# Side-chain replacements in a minibinder against a DUF4240 protein

The target is a DUF4240 domain-containing protein from Myxococcota, possibly a single domain of it: MLERLLRALTPEDVAGFAHIFETLHARAYRWDLWHAAYVIEGGCSDDGFTDFRSGLIGLGREVFENALRDPLTLARLSGDSAFSQEGMRYAARRAYERITGRRLAVDVARAIEPAGEQLDEEVFLRKYAELERRFGPR

The starting design is a 64-residue minibinder: MTEAEIFEGIDRIPGLKVETTERRGDNVYVTIYSDAQDAYFDYIFDREDLQIMKFFVFIFEELN

The predicted pose of the binder on its target:
């Protein structure tokens, strides 16, 4: 669906969409969000965290901005909320290639390490216990 | 964000115009005109698609 919507736009706007999406992805590259993702999903690899961040963006501005401020705000969401999204990151690139016949280059700086403080597992499990109770694996 | 707010957000995107919306049960039938394509696009949005539309609107608010 997202790719079909993007194909209604100019190539410039599709590229702008991709740039903003990757910028938001980079803003969410934080240890506190990774710890929350770990607790919610019962473990979270690099690839798992990538999909979690895509899902977080897809929940909309208010949810995204609140989670950046404090991941515990995710506890306000309904118990059937889905946080992981695959393929969303590539919709704009596919739309751009469809419109122009060219590959889209997205030039957004990528940090090597997440922002913020990496906590020990026992510490972040206690800190995010409410998220585990609400969303964690059975 | 309400369903109405989603379509208002799309309508504010330069070059797009929401022509019609019609809820039919669990689905919303939407026609959008694109200046860039000089064409009408028809969509059927279920609940999951409307969630993706919140994201679409969010991104364009950041862009503009």

The site is largely hydrophobic and helical. The binder's second helix lies across target Leu2, Leu5, Leu9, Phe17, Ile20, Phe21 and Leu24 and reaches the target segment from Ile57 to Phe64. Alongside it, the binder's third strand meets the target's N-terminal helix.

All structures and outcomes here are computed, so measurements at the bench could tell a different story. Each round makes one replacement in the best design so far and is compared with that design.

## Round 1: phenylalanine in place of Glu62

Binder Glu62, late in the second helix, touches target Ile20 and forms a salt bridge with Arg61, but also sits near the target's like-charged Glu65. If the binder takes on phenylalanine here, its predicted engagement with the target is preserved, and Glu62 stays.

The ring keeps only the Ile20 contact. Losing an attraction and a repulsion together may leave little net change.

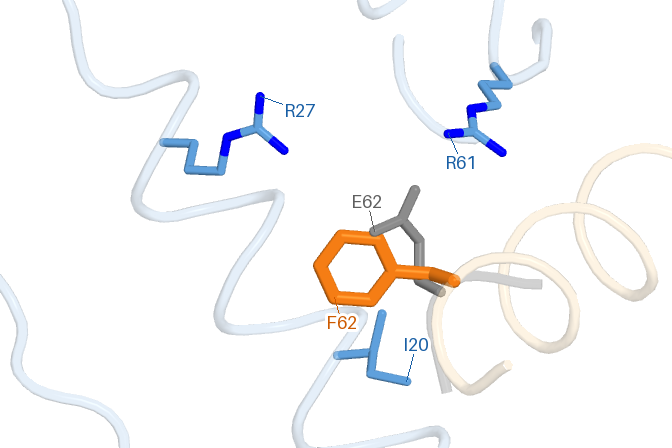
Phenylalanine (orange) in place of binder Glu62 (gray), with target Ile20, Arg27 and Arg61 in blue. The close-ups each come from a single predicted structure, whose polar contacts are dashed; some don't hold up in repeat predictions, and the text doesn't count them.

## Round 2: tryptophan in place of Leu63

Binder Leu63 rests against target Gly16 and Ile20. In the tryptophan variant, modelled recognition of the target is about the same, so leucine remains.

The indole keeps both contacts and reaches target Asp13, which binder Phe60 stops touching. One contact may simply substitute for the other.

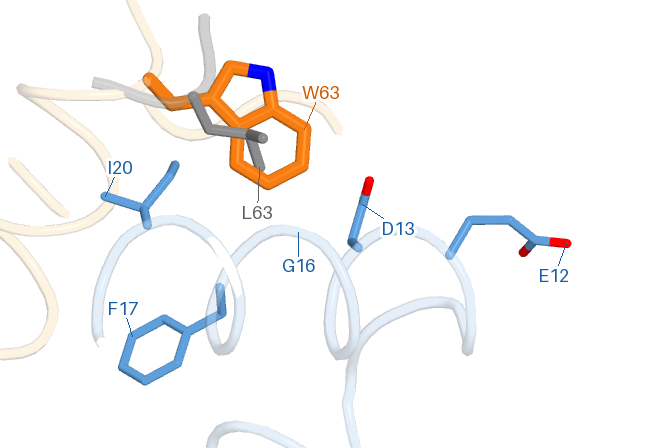
Tryptophan in place of binder Leu63, near target Asp13, Gly16 and Ile20.

## Round 3: tyrosine in place of Phe58

Binder Phe58, in the second helix, sits among target Leu24, Gly60, Arg61 and Phe64. Putting tyrosine here is expected to make binding no different, and the replacement is set aside.

The hydroxyl forms a hydrogen bond to target Glu65, while contact with Phe64 is lost. The polar gain plausibly offsets the loss of aromatic packing.

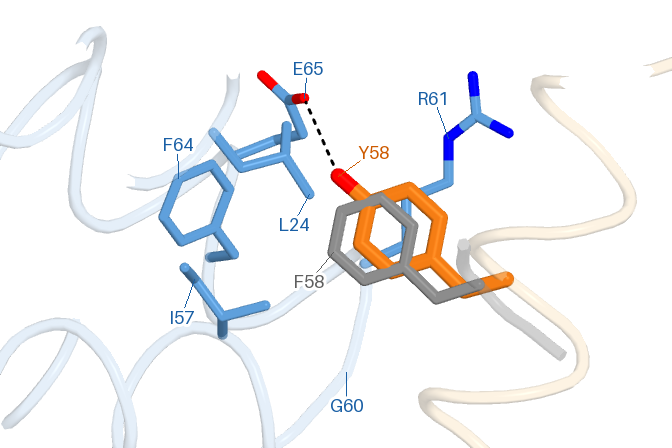
Tyrosine in place of binder Phe58, with target Leu24, Arg61, Phe64 and Glu65.

## Round 4: asparagine in place of Gln51

Binder Gln51, early in the second helix, only grazes target Gly58 and Leu59. With asparagine here, computed engagement holds steady, and Gln51 stays.

The shorter amide just brushes Gly58. Trimming such a marginal contact probably costs little.

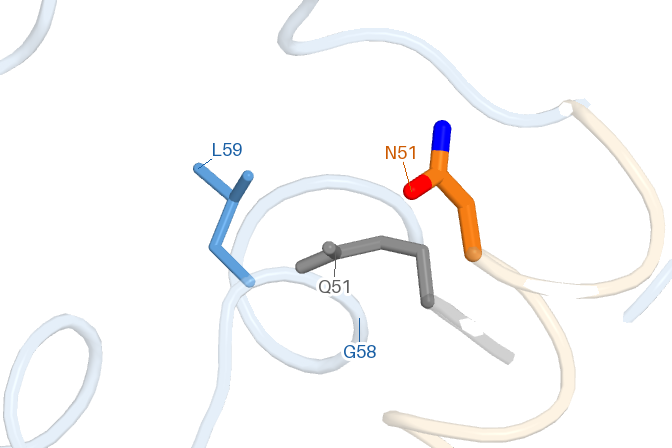
Asparagine in place of binder Gln51, beside target Gly58 and Leu59.

## Round 5: tryptophan in place of Phe58

Binder Phe58 still lies against target Leu24, Gly60, Arg61 and Phe64. In the tryptophan variant, predicted recognition is better, and this becomes the best design so far.

Trp58 keeps all those neighbors and adds target Ile57. Elsewhere, binder Gln37 gains a hydrogen bond to the backbone of target Leu9, binder Glu61 loses its salt bridge to target Arg61, and binder Glu62 is no longer close to target Glu65. The indole likely fills this patch more fully than phenylalanine or tyrosine does.

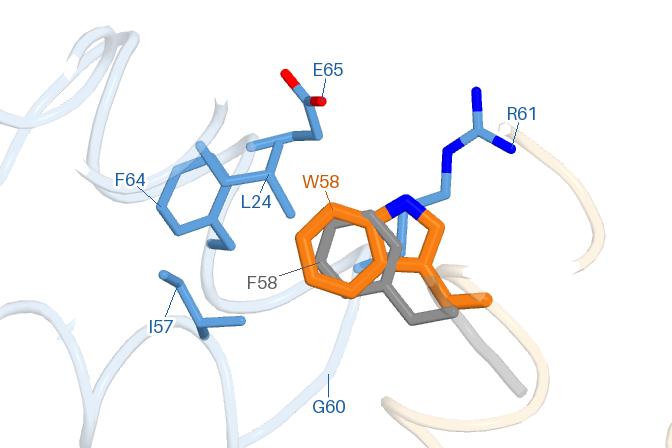
Tryptophan in place of binder Phe58, with target Leu24, Ile57, Gly60, Arg61 and Phe64.

## Round 6: phenylalanine in place of Asp49

Binder Asp49, near the start of the second helix, touches target Met1. Introducing phenylalanine is predicted to weaken binding, so Asp49 stays.

The ring reaches nothing beyond Met1. Binder Glu48 and Ile52 now touch that methionine while Phe45 lets go of it, and binder Ile59 gains target Leu24. A hydrogen bond that binder Gln51 by now makes to the backbone of target Gly58 disappears. These mixed shifts give no clear cause, though aspartate generally suits the start of a helix better than an exposed ring does.

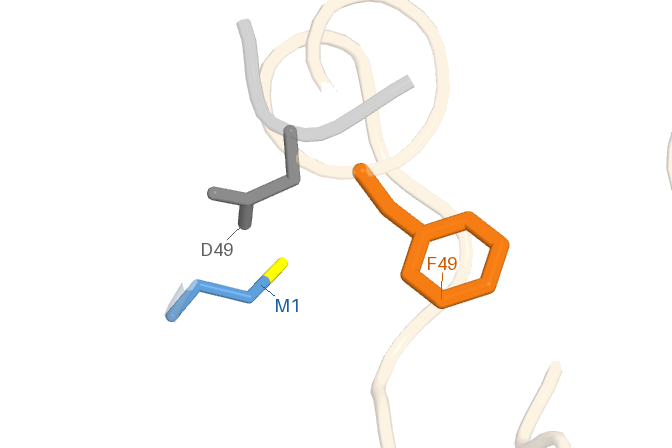
Phenylalanine in place of binder Asp49, next to target Met1.

## Round 7: valine in place of Phe55

Binder Phe55, midway along the second helix, contacts target Leu2, Phe17, Phe21, Ile57, Gly58 and Met88. If the binder takes on valine, its modelled engagement is enhanced. Val55 is carried forward with Trp58.

Valine touches only target Ile57 and Gly58, but binder Ile59 now reaches target Phe21 and Leu24. Hydrogen bonds from binder Gln37 and Tyr43 to the target backbone drop out. Despite its many contacts, the bulky ring may have kept the neighboring part of the helix from settling against the target.

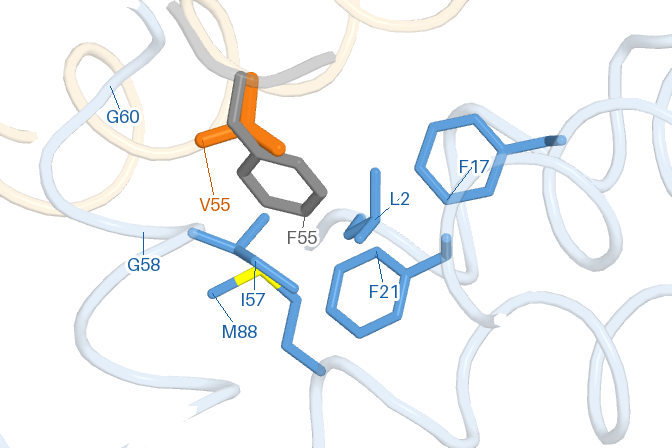
Valine in place of binder Phe55, with target Leu2, Phe17, Phe21, Ile57, Gly58 and Met88.

## Round 8: proline in place of Glu62

Binder Glu62 still touches target Ile20 and pairs with target Arg61. In the proline variant, computed recognition is poorer, and the replacement is dropped.

Proline makes no lasting contact with the target. Binder Phe60 also loses target Asp13, and binder Leu63 loses target Gly16. Lacking a backbone amide hydrogen, proline probably distorts the end of the helix and displaces its neighbors.

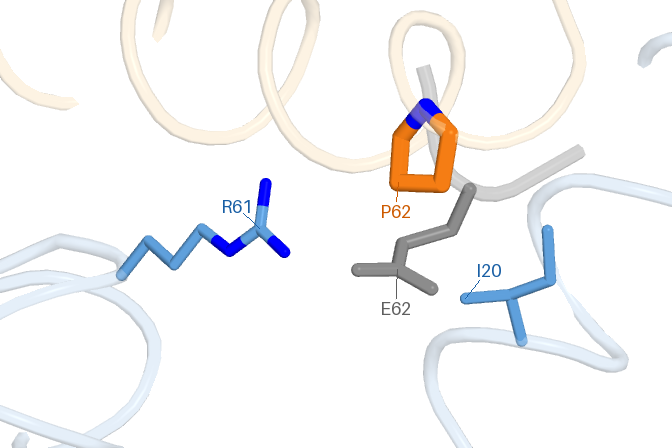
Proline in place of binder Glu62, with target Ile20 and Arg61.

## Round 9: phenylalanine in place of Leu63

Binder Leu63, at the far end of the helix, lies on target Gly16 and Ile20. Putting phenylalanine here is expected to make binding weaker, so Leu63 stays.

The ring keeps both contacts and adds target Asp13, and binder Tyr43 regains its hydrogen bond to the backbone of target Arg4. The contacts do not explain the decline: tryptophan touches the same residues without penalty in round 2, albeit in a different background.

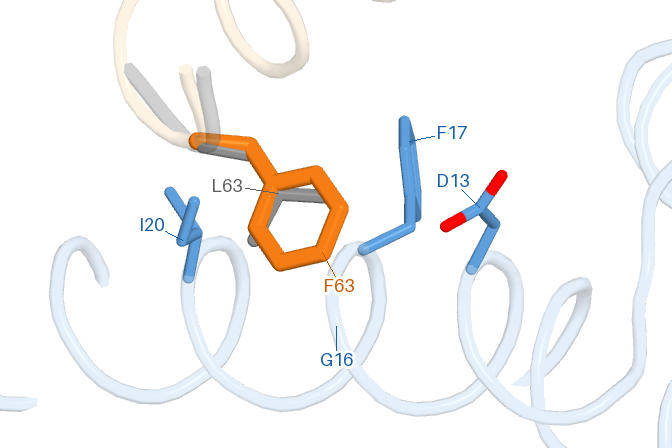
Phenylalanine in place of binder Leu63, near target Asp13, Gly16, Phe17 and Ile20.

## Round 10: alanine in place of Met53

Binder Met53, in the second helix, leans on target Leu5. If the binder takes on alanine, its predicted engagement improves. Ala53 joins Val55 and Trp58 in the best design so far.

Alanine hardly reaches Leu5, and binder Phe56 loses target Phe17. However, binder Leu16 and Phe41 pick up target Ala8 and Arg7, respectively, and binder Gln37 again bonds to the backbone of target Leu9. A small, helix-favoring residue may let the binder's sheet sit closer to the target's first helix.

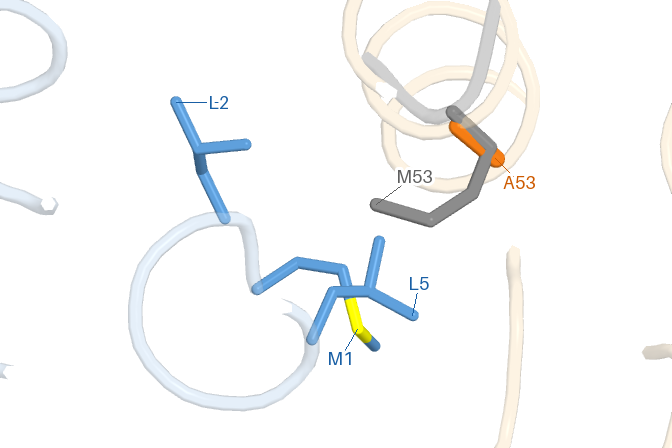
Alanine in place of binder Met53, with target Met1, Leu2 and Leu5.

## Round 11: methionine in place of Phe60

Binder Phe60, further along the helix, currently touches target Leu9 and Asp13. In the methionine variant, modelled recognition is better, and Met60 is carried forward.

Methionine keeps both contacts and adds target Phe17. Binder Phe56 also regains Phe17, and binder Leu63 reaches target Asp13. A flexible hydrophobic chain probably follows this surface better than a rigid ring.

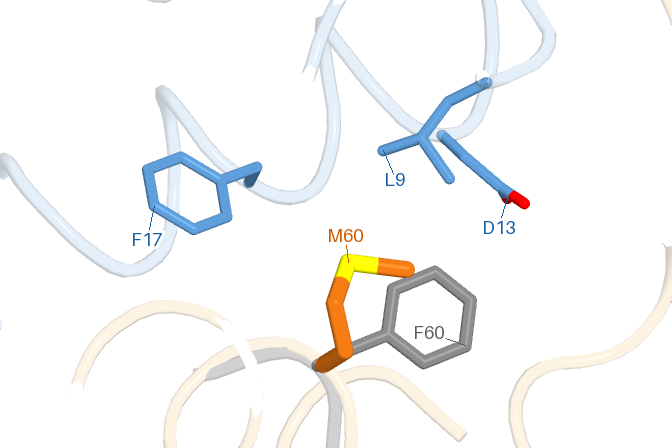
Methionine in place of binder Phe60, with target Leu9, Asp13 and Phe17.

## Round 12: leucine in place of Asp42

Binder Asp42, in the third strand, forms a hydrogen bond through its backbone to target Arg4. Introducing leucine should leave predicted binding about the same, and Asp42 stays.

The bond persists, although binder Phe41 loses target Arg7. A main-chain interaction presumably depends little on the side chain.

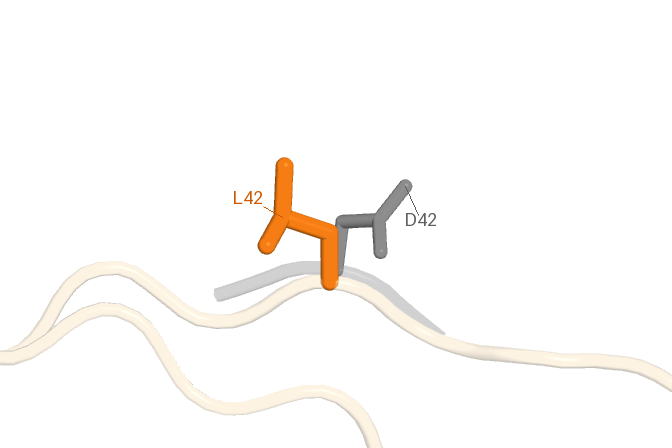
Leucine in place of binder Asp42, with no target residue near enough to be drawn.

## Round 13: tryptophan in place of Ile59

Binder Ile59 projects from the second helix into the cluster of target Phe17, Ile20, Phe21 and Leu24. If the binder takes on tryptophan, its computed engagement is severely impaired. Ile59 stays.

The indole loses Phe21 but touches target Ile57 and forms a hydrogen bond to its backbone. Binder Val55 trades target Ile57 for Met88, binder Trp58 gains target Leu59, and binder Gln51 loses its hydrogen bonds to the backbones of target Gly58 and Leu59. The ring appears too large for this recess, pushing the helix out of position.

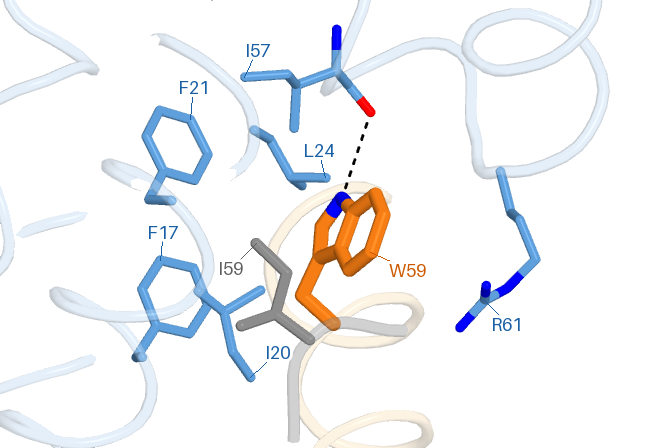
Tryptophan in place of binder Ile59, among target Phe17, Ile20, Phe21, Leu24 and Ile57.

## Round 14: leucine in place of Glu62

Binder Glu62 retains its contact with target Ile20 and its salt bridge to target Arg61. In the leucine variant, predicted recognition is intact but no better, so glutamate remains.

Leucine, like phenylalanine earlier, keeps Ile20 alone. Taken with the proline result, this suggests that a regular helix and the Ile20 contact matter more than charge here.

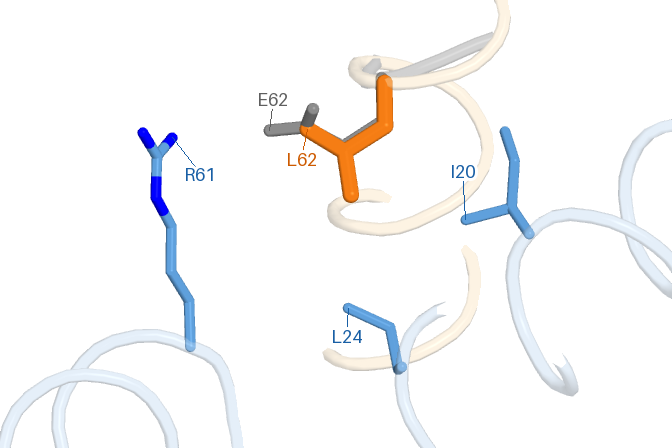
Leucine in place of binder Glu62, with target Ile20, Leu24 and Arg61.

## Round 15: alanine in place of Gln51

Binder Gln51 at this stage forms hydrogen bonds to the backbones of target Gly58 and Leu59. Putting alanine here is expected to make little difference to binding, and Gln51 stays.

Alanine has no persistent contact with the target. The lost bonds may be worth little in competition with water, or alanine's preference for helices may compensate.

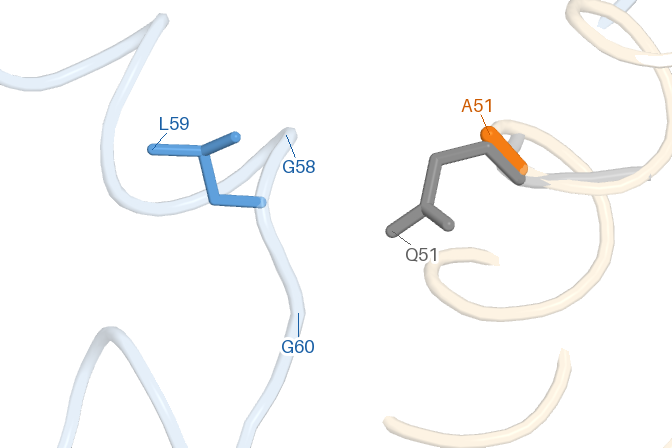
Alanine in place of binder Gln51, beside target Gly58, Leu59 and Gly60.

## Round 16: methionine in place of Phe45

Binder Phe45, in the third strand, touches target Met1 and Leu5. If the binder takes on methionine, its modelled engagement is preserved, and Phe45 is kept.

Methionine holds Met1 and gives up Leu5. Binder Tyr43 and Phe56 also cover that leucine, which may make the loss easy to absorb.

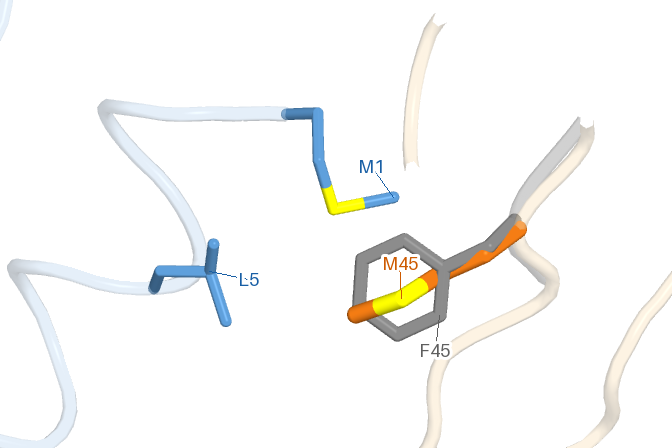
Methionine in place of binder Phe45, with target Met1 and Leu5.

## Round 17: isoleucine in place of Val18

Binder Val18, in the first strand, has no sustained contact with the target. In the isoleucine variant, computed recognition is essentially unchanged, so Val18 stays.

Isoleucine also lies off the interface, where one extra carbon probably matters little.

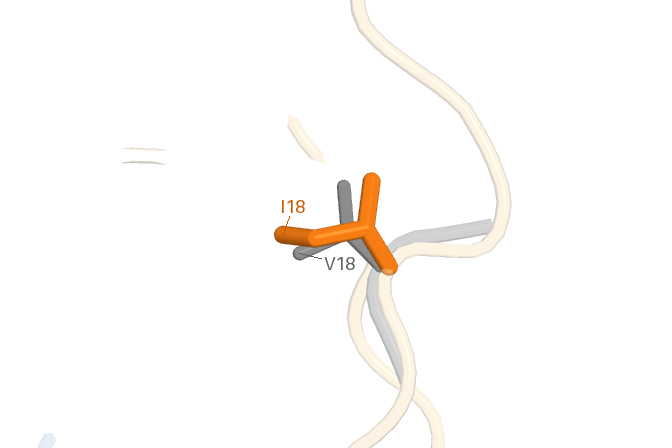
Isoleucine in place of binder Val18, with no target residue close enough to appear.

## The resulting design

The best design overall comes from round 11 and carries Ala53, Val55, Trp58 and Met60. It ranks far above the start in the predictions, and its interface is modelled with confidence.

Its sequence is: MTEAEIFEGIDRIPGLKVETTERRGDNVYVTIYSDAQDAYFDYIFDREDLQIAKVFVWIMEELN

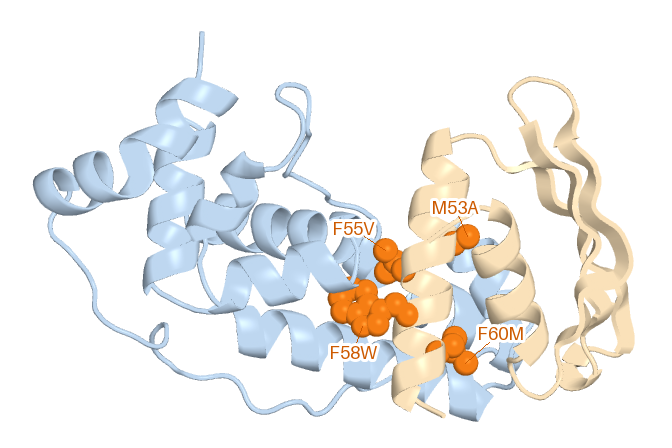
The whole final complex, with the target pale blue, the binder pale orange and the side chains that differ from the start as orange spheres.

## What this target wants from a binder

The predictions favor a helix whose hydrophobic face is sized position by position. Binder position 58 suits a broad aromatic, tryptophan, against target Leu24, Ile57 and Phe64. Binder position 59 suits a compact aliphatic, isoleucine, among target Phe17, Ile20, Phe21 and Leu24, and position 60 suits flexible methionine over target Leu9 and Phe17. Smaller residues are favored at binder positions 53 and 55, apparently because they let other residues close in. Binder Phe56 and Tyr43 cover the target's first helix, though neither is varied here.

Binder positions 18, 42, 45 and 51 tolerate the replacements tried, and position 62 can do without its salt bridge. The predictions argue most strongly against tryptophan at binder position 59, and also against proline at 62 and phenylalanine at 49 or 63. Overall, they favor a close fit of the whole helix over extra contacts made by any one side chain.